The target is a lytic polysaccharide monooxygenase from the leotiomyceta, a family of copper enzymes that break down tough polysaccharides by oxidation. The binder is a nanobody of 112 residues, numbered here sequentially along the chain rather than by an antibody scheme. Everything said below about structure and binding comes from computer prediction; nothing has been measured.

Target sequence: MYTKALYLGLLATAAQAHMHMYFPPTLKGDNNPNTKGAADPYLNYPYGCCGQPVPGPCKGHLDLLDTDEGKPVVEWAAGQKANFTLSGKQIKTSTENPEGGTHYGGSCQVGFSTDKGKTFKVATTWQGNCPLRDGTTDPSTQTFDFVVPADIPSGNAVFAWTWVNREKEFNMNCASVTITGGKGGQQQEQQQQQSPKASASAPAAAPSKTQDASEAVAFSSRPDMLLGIDYNGAKCHSAGGQSELKWPNPGPDVIKGDGEYQLTEPSC
Starting binder sequence: EVQLVESGGGLVQAGGSLRLSCVASGIIFENSAMAWYRQPPGNERDWVATIYRGQTSYADSVKGRFTVSRDNAKNTLYLQMNSLEPEDTATYYCWDFWDVIWGQGTLVTVSS

Folding the sequences together gives this model.
Amino acid sequence: MYTKALYLGLLATAAQAHMHMYFPPTLKGDNNPNTKGAADPYLNYPYGCCGQPVPGPCKGHLDLLDTDEGKPVVEWAAGQKANFTLSGKQIKTSTENPEGGTHYGGSCQVGFSTDKGKTFKVATTWQGNCPLRDGTTDPSTQTFDFVVPADIPSGNAVFAWTWVNREKEFNMNCASVTITGGKGGQQQEQQQQQSPKASASAPAAAPSKTQDASEAVAFSSRPDMLLGIDYNGAKCHSAGGQSELKWPNPGPDVIKGDGEYQLTEPSC
Amino acid sequence: EVQLVESGGGLVQAGGSLRLSCVASGIIFENSAMAWYRQPPGNERDWVATIYRGQTSYADSVKGRFTVSRDNAKNTLYLQMNSLEPEDTATYYCWDFWDVIWGQGTLVTVSS
């Protein structure tokens, strides 16, 4: 009797490390108006978790990029401040997918592919406290700021988010986005006539482009995102437990966590 | 319960202007990401504009002519449409990314 009650209590409190990127809306996401039919109910699952196979990059949804489902709904200017949000809420098109959880943090990377997902370059790396420990599973509490690489090529790009948690689990979600004002691309001539939001308030924030020279590492010279970690068949493995991941190649923009857990590099 | 109610549609001549409104209830408006979509007659919905945390995005077909904005005190999303063209004729919908909900739509007809 006592062992059964304790067992049920412990199982009910087990952490569920099921988070997904919620904004920008992801390929095959339930909040992406371009999704046709059912959303992917496993976007919040770690790779290979819970009876699911290990998917390819972007949860295997890169083939949607050439379809209506892969149309971007977010436009970012090269060099602008941007943000993404995470959610641990149940994916609305799944009645059987459990509610997720922040797993009390981890480490994250975001980055871009400009070659339809063949390669991904790092934009920003969080070493600890991602998802935010002070946040909940609600996306309004899980917002992360970053800067779009200043010289990323204009055009359609894939924005990717990756997460490694302390249970040695990896997840990746991707969104289709449009980049403007980048190098080597065709720019829209409407940049001069863009909405007042982009230019009217810019004097308070705008001088940053040239002042960010120490952060202006060329996009093509940035390291690749680490995609081969903490799933069956991956080359790298995190320490987990009392450590959050220290990314071996974090790129030029690194956000330090809150120091709750020490940082440990992966074993590759 | 979340509800989105669009208004401000109507008939306008080419070159004219309209301002659409979307009044939201039952959400924390300032925290939500929101968008305008439009559905031309006989076609699929097309993205028009997105706003989140003071950042705006626009489809190429409307850049420089349309402006999305929000008034958090009134829980209202706006779309200012200038230099309207016949190709802008559509039912316009607002979308809430957080609550995964559409408004009922408001019809805009642009005559030549």

In its modelled pose, the starting nanobody sits on a surface with a greasy centre and a polar, charged rim. From CDR3, binder Phe97 packs on target Phe23, Pro25, Pro33 and Val73, while Trp98 covers target Tyr22, Phe23, Thr85 and Pro139. Trp95 packs on target Asn31 and Pro33, and Val100 on Asn31 and Lys92. From CDR2, Thr50 touches target Phe23 and hydrogen-bonds to the backbone of Val73, Tyr52 packs on Phe23, Asn83 and Thr85 and hydrogen-bonds to Thr143, and Ser57 packs on Val74 and Glu75 and hydrogen-bonds to the backbone of Glu75. In CDR1, Asn31 lies on target Ser140 and Ala33 on Phe23. Framework Lys63 forms a salt bridge with target Glu75. This design is the first template, and a variant replaces it only if it is predicted to do better.

Trial 1 makes p.Gly54Ser/p.Phe97Leu, and the modelled interface deteriorates sharply. Leu97 keeps its backbone hydrogen bond to target Tyr22 and its packing on Phe23 and Pro25, but gives up Pro33 and Val73. Binder Thr50 also loses its hydrogen bond to the backbone of Val73. Residue 54 has no steady contact before or after. The smaller, non-aromatic leucine probably covers less of the greasy patch, though the two mutations are not separated. The template stays.

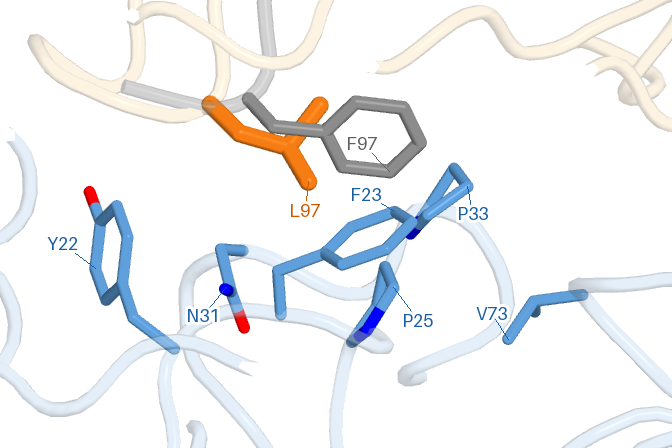
Binder p.Phe97Leu, old side chain in gray and new one in orange, with target residues including Phe23, Pro25, Pro33 and Val73 in blue. These views use one predicted model apiece and draw its polar contacts as dashes; the description keeps to bonds found in a majority of the models.

Trial 2 makes p.Thr50Arg/p.Asp99Arg on the same template. The modelled interface again deteriorates sharply, and the prediction no longer places the binder with confidence. Thr50 is a small CDR2 residue against target Phe23 and Val73; Asp99, in CDR3, has only a marginal contact with Lys92. Arginine at 50 is long and charged where a compact side chain had fitted, a likely source of trouble, but Arg99 may share the blame. The template is unchanged.

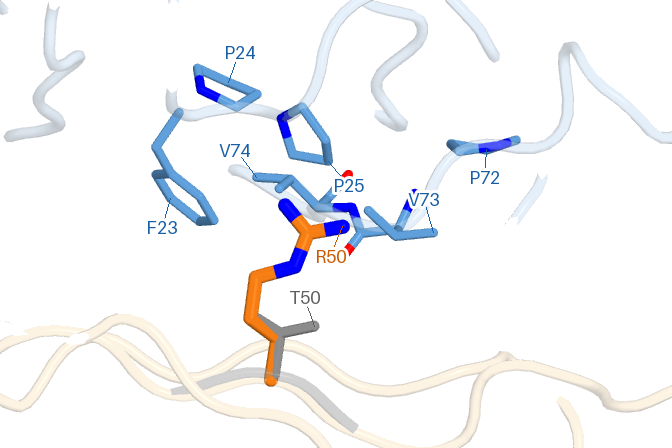
Binder p.Thr50Arg, laid onto the earlier design's pose, near target Phe23, Pro25, Val73 and Val74.

Trial 3 makes p.Asn31Tyr/p.Ser57Lys/p.Trp98Asn/p.Asp99Arg, and a sharp deterioration follows, with no dependable pose. Four sites change at once: the CDR1 contact with target Ser140, the CDR2 contact with Val74 and Glu75, the broad Trp98 surface, and the edge near Lys92. Replacing a large aromatic with small, polar asparagine plausibly strips away greasy contact, but no single mutation can be held responsible. The template stays.

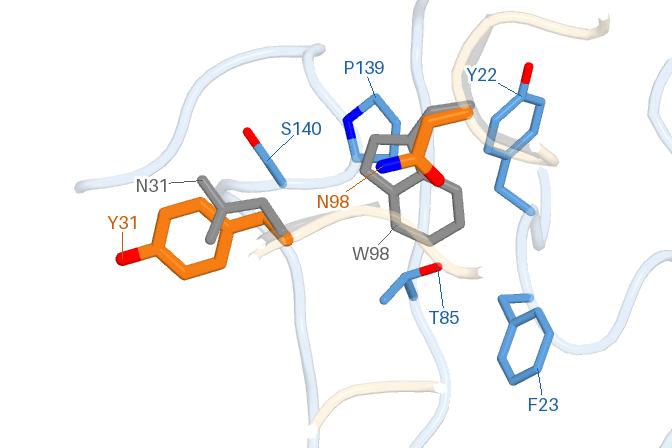
Binder p.Trp98Asn and p.Asn31Tyr, laid onto the earlier design's pose, near target Tyr22, Phe23, Thr85, Pro139 and Ser140.

Trial 4 makes p.Ser57Lys/p.Tyr58Asp/p.Phe97Asp/p.Asp99Ser. The modelled interface deteriorates sharply, and the complex cannot be positioned reliably. In the template, Phe97 rests on target Phe23, Pro25, Pro33 and Val73, whereas Tyr58 only grazes Glu75. Aspartate at 97 would set a negative charge among greasy residues, which probably hurts; Asp58 would also bring negative charge towards Glu75. The individual effects remain mixed, and the template is kept.

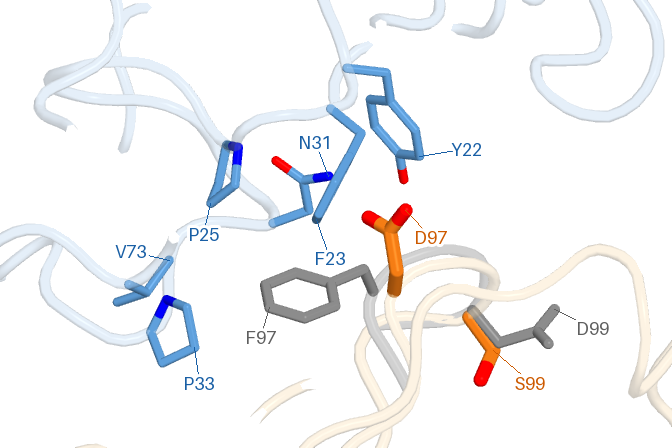
Binder p.Phe97Asp and p.Asp99Ser, laid onto the earlier design's pose, near target Tyr22, Phe23, Pro25, Pro33 and Val73.

Trial 5 makes p.Ser57Glu/p.Trp98Leu, and the modelled interface deteriorates sharply, its pose becoming uncertain. Ser57 had packed on target Val74 and Glu75, so a glutamate there brings like charge close to Glu75, a plausible penalty. Leu98 is greasy but smaller than tryptophan and not aromatic. Which change matters more cannot be told, and the template stands.

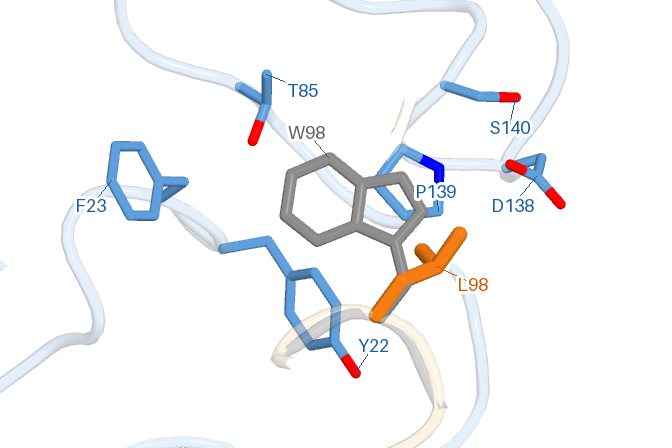
Binder p.Trp98Leu, laid onto the earlier design's pose, near target Tyr22, Phe23, Thr85, Pro139 and Ser140.

Trial 6 makes p.Thr50Ile/p.Tyr58Phe; the modelled interface deteriorates sharply and the binder's placement is no longer trustworthy. Isoleucine can still make greasy contact, but its side chain cannot replace threonine's hydrogen bond to the backbone of target Val73. That loss may contribute. Tyr58 had little contact to lose, though its mutation is not tested alone. The template is retained.

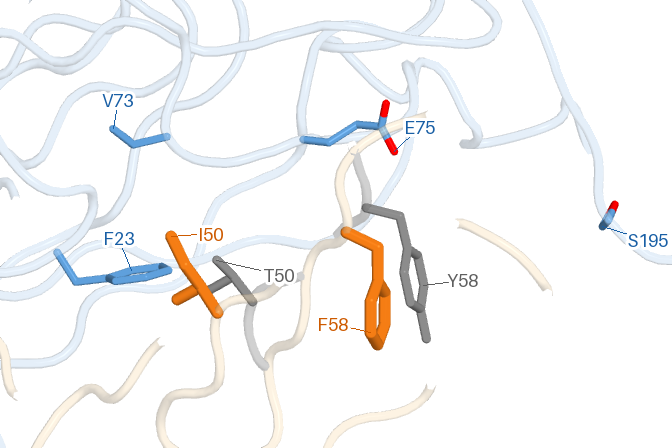
Binder p.Thr50Ile and p.Tyr58Phe near target Phe23, Val73 and Glu75.

Trial 7 makes p.Trp98Phe alone, and the modelled interface improves. Phe98 still packs on target Tyr22, Thr85 and Pro139, though not on Phe23, and its backbone now hydrogen-bonds to Lys89 instead of Tyr22. Trp95 gains a hydrogen bond to the backbone of target Asn31, while Trp47 loses one to the backbone of Val73 and Phe97 loses its backbone bond to Tyr22. A smaller aromatic seems to suit this site, perhaps by letting neighbouring contacts resettle. The variant becomes the template.

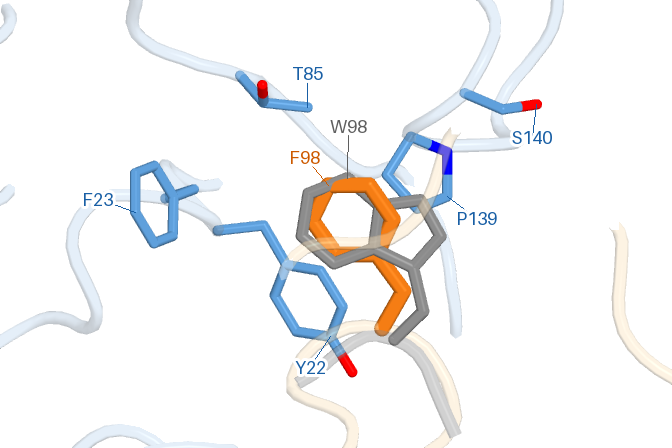
Binder p.Trp98Phe near target Tyr22, Phe23, Thr85, Pro139 and Ser140.

Trial 8 adds p.Ala33Ser/p.Ser57Leu to the Phe98 template. The modelled interface deteriorates sharply, and confidence in the pose is lost. Ala33 had packed on target Phe23, and Ser57 had paired packing with a hydrogen bond to the backbone of Glu75. Leucine's side chain cannot make that bond and is bulkier, a reasonable suspicion but not an isolated cause. The template does not change.

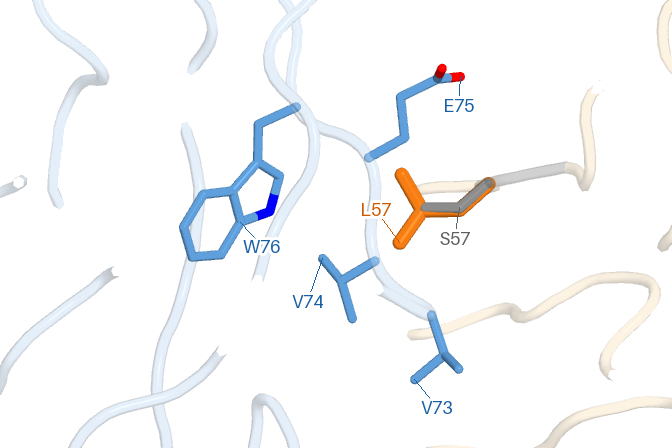
Binder p.Ser57Leu, laid onto the earlier design's pose, near target Val73, Val74, Glu75 and Trp76.

Trial 9 makes p.Thr50Gln/p.Thr56His, with a sharp deterioration and no settled arrangement. Glutamine is polar and could in principle hydrogen-bond, so polarity alone does not rescue position 50; its greater size is a likelier problem. Thr56 had only a glancing contact with target Glu75, and the part played by His56 is unknown. The template stays.

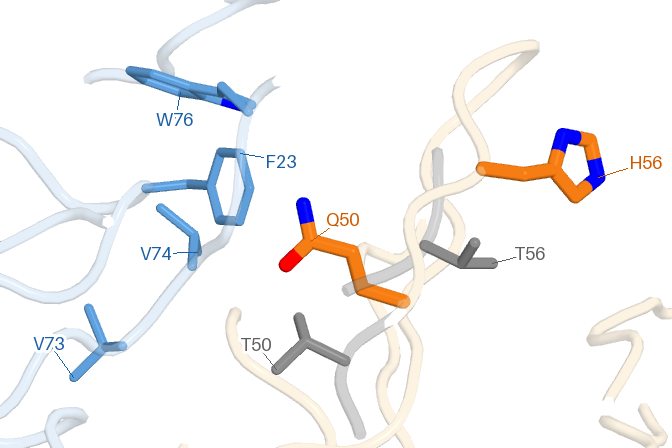
Binder p.Thr50Gln and p.Thr56His near target Phe23, Val73, Val74 and Trp76.

Trial 10 makes p.Asn31Asp/p.Phe97Ile, and the modelled interface is essentially unchanged. Asp31 still packs on target Ser140. Ile97 holds Phe23 and Pro25 and its backbone hydrogen bond to target Asn31, but drops Val73. Elsewhere, binder Asp46 gains a salt bridge with target Lys71 and Trp47 packs on Val74, while Ala33 loses Phe23 and Thr50 its bond to the backbone of Val73. These gains and losses may roughly offset each other. With no improvement, the template is kept.

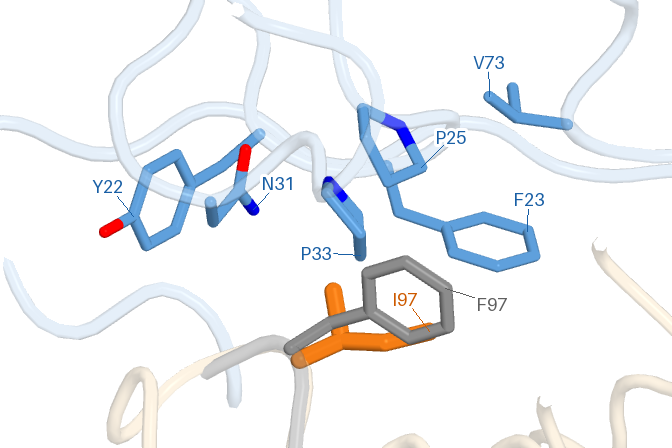
Binder p.Phe97Ile near target Tyr22, Phe23, Pro25, Asn31, Pro33 and Val73.

Trial 11 makes p.Phe97Glu alone. The modelled interface deteriorates sharply and the pose is no longer credible. Here the effect belongs to one mutation: the phenylalanine that packed on target Phe23, Pro25 and Val73 becomes a charged side chain, which greasy surroundings likely disfavour. The template remains.

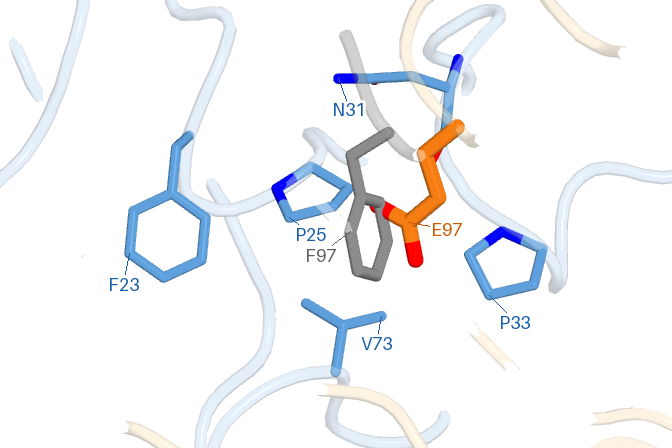
Binder p.Phe97Glu near target Phe23, Pro25, Asn31, Pro33 and Val73.

Trial 12 makes p.Asn31Tyr/p.Arg53Trp/p.Phe98Met/p.Val100Glu, and the modelled interface deteriorates sharply, without a reliable pose. The template's Arg53 packs on target Asn83 and Thr143, Phe98 on Tyr22, Thr85 and Pro139, and Val100 on Asn31 and Lys92. Met98 is greasy but gives up the aromatic ring, and Glu100 exchanges a greasy side chain for a charged one. Either could matter, yet four simultaneous mutations leave the cause open. The template is unchanged.

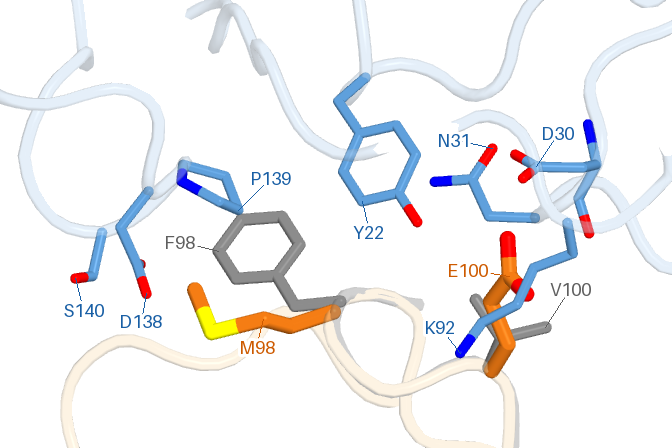
Binder p.Phe98Met and p.Val100Glu, laid onto the earlier design's pose, near target Tyr22, Asn31, Lys92, Pro139 and Ser140.

Trial 13 makes p.Ile28Thr/p.Asn31Lys, and the modelled interface improves. Lys31 keeps the packing on target Ser140, and residue 28 has no steady contact either way. The visible gain is elsewhere: binder Arg53 now forms a salt bridge with target Asp145. That pairing of opposite charges may underlie the better prediction, but neither mutation can be credited separately. The variant becomes the template.

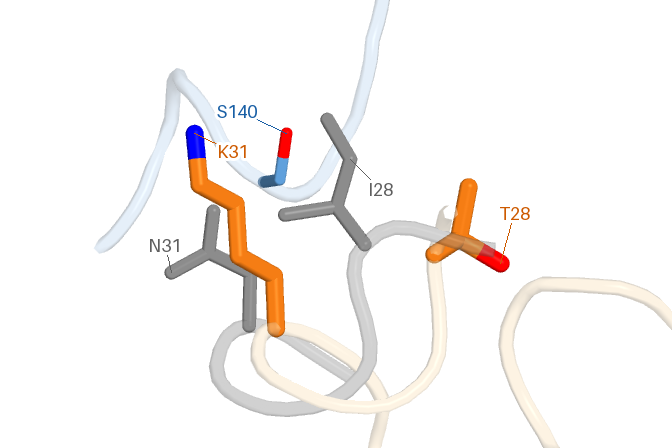
Binder p.Asn31Lys and p.Ile28Thr near target Ser140.

Trial 14 makes p.Phe29Val/p.Tyr52Phe/p.Gln55Asn/p.Asp99Asn, and the modelled interface improves again. Phe52 retains its packing on target Phe23, Asn83 and Thr85 and now packs on Thr143, in place of tyrosine's hydrogen bond there. Asn55 keeps the bond to Gln80 but not the one to the backbone of Lys81. Phe98 gains packing on Ser140, and Asp60 is no longer close to like-charged Glu75. Against this, Lys31 loses Ser140 and Tyr37 a hydrogen bond to target Asn34. Residue 29 has no steady contact, and residue 99 only a marginal one. The added greasy contact may help, but the four mutations share the credit. This variant is the new template.

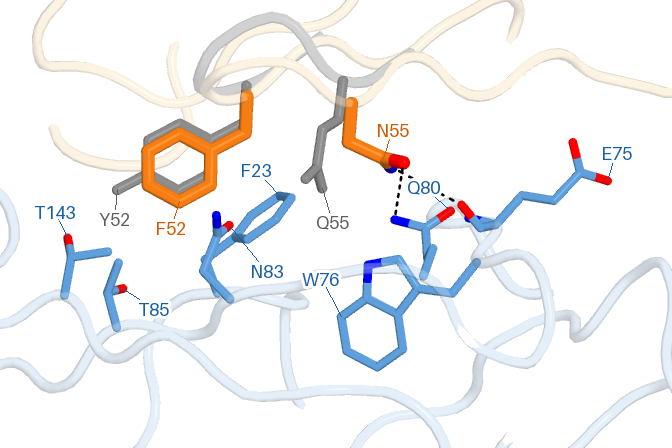
Binder p.Tyr52Phe and p.Gln55Asn near target Phe23, Gln80, Asn83, Thr85 and Thr143.

Trial 15 makes p.Asn55Phe/p.Phe97Tyr, and the modelled interface deteriorates plainly, though a pose survives. Phe55 loses the hydrogen bond to target Gln80 and only brushes Lys81 and Asn83. Tyr97 keeps Phe23 and Pro25 but not Val73. Thr50 loses its bond to the backbone of Val73, Ser57 its packing on Val74, and Asp60 is again near Glu75. Trp47's new packing on Val74 does not make up for this. Swapping a polar side chain for a greasy one at 55 probably costs something, but Tyr97 may contribute too. The template stays.

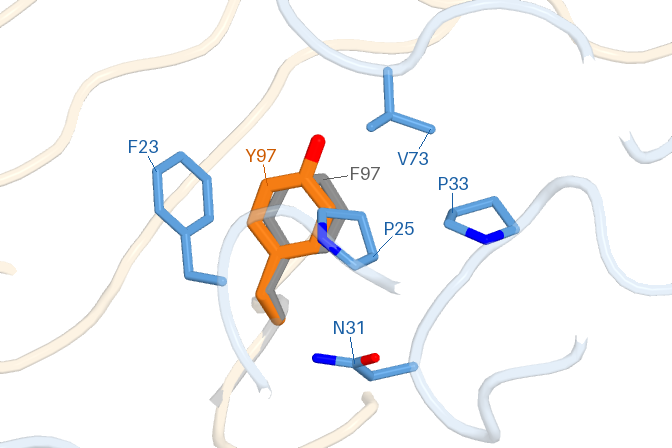
Binder p.Phe97Tyr near target Phe23, Pro25, Asn31, Pro33 and Val73.

Trial 16 makes p.Ser57Lys/p.Phe97Leu. The modelled interface deteriorates sharply and the binder is not confidently placed. Lys57 has the opposite charge to target Glu75, yet that potential attraction does not save the variant; the longer side chain may fit poorly where serine was compact. Leu97 is changed alongside it, so the cause is unresolved. The template from trial 14 therefore stands as the overall best, predicted to be far better than the starting design.

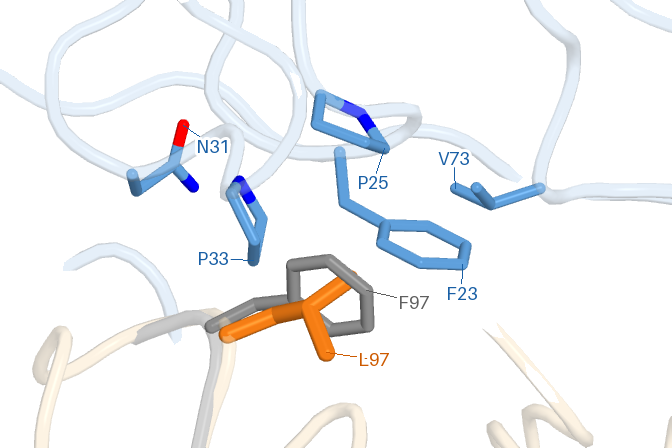
Binder p.Phe97Leu, laid onto the earlier design's pose, near target Phe23, Pro25, Asn31, Pro33 and Val73.

Best binder sequence: EVQLVESGGGLVQAGGSLRLSCVASGITVEKSAMAWYRQPPGNERDWVATIFRGNTSYADSVKGRFTVSRDNAKNTLYLQMNSLEPEDTATYYCWDFFNVIWGQGTLVTVSS

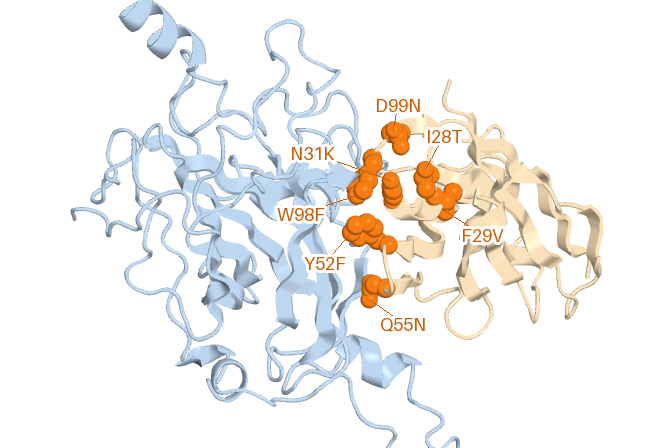
The whole complex, target in pale blue and binder in pale orange, with the side chains that differ from the starting design as orange spheres.

For this target, the predictions favor a greasy CDR3 centre framed by compact and polar CDR2 contacts. Position 97 faces target Phe23, Pro25 and Val73 and is best left as phenylalanine. Glutamate fails there on its own; isoleucine is tolerated alongside Asp31, while leucine, tyrosine and aspartate appear only in weaker combinations. Position 98 favors phenylalanine, the one replacement for tryptophan shown to help by itself; asparagine, leucine and methionine all occur in failed combinations.

In CDR2, position 50 seems to want a small side chain that can hydrogen-bond, as threonine does to the backbone of Val73, and position 57 likewise favors serine beside Glu75. Every larger replacement tried at either site accompanies a sharp decline, though never alone. Phenylalanine at 52 and asparagine at 55 belong to a successful group, and Arg53 is worth keeping for its predicted salt bridge with Asp145. At position 31, lysine appears in an improved pair, aspartate in a neutral one, and tyrosine only in failures. The main things to avoid are charge at position 97 and, more tentatively, bulk at 50 and 57.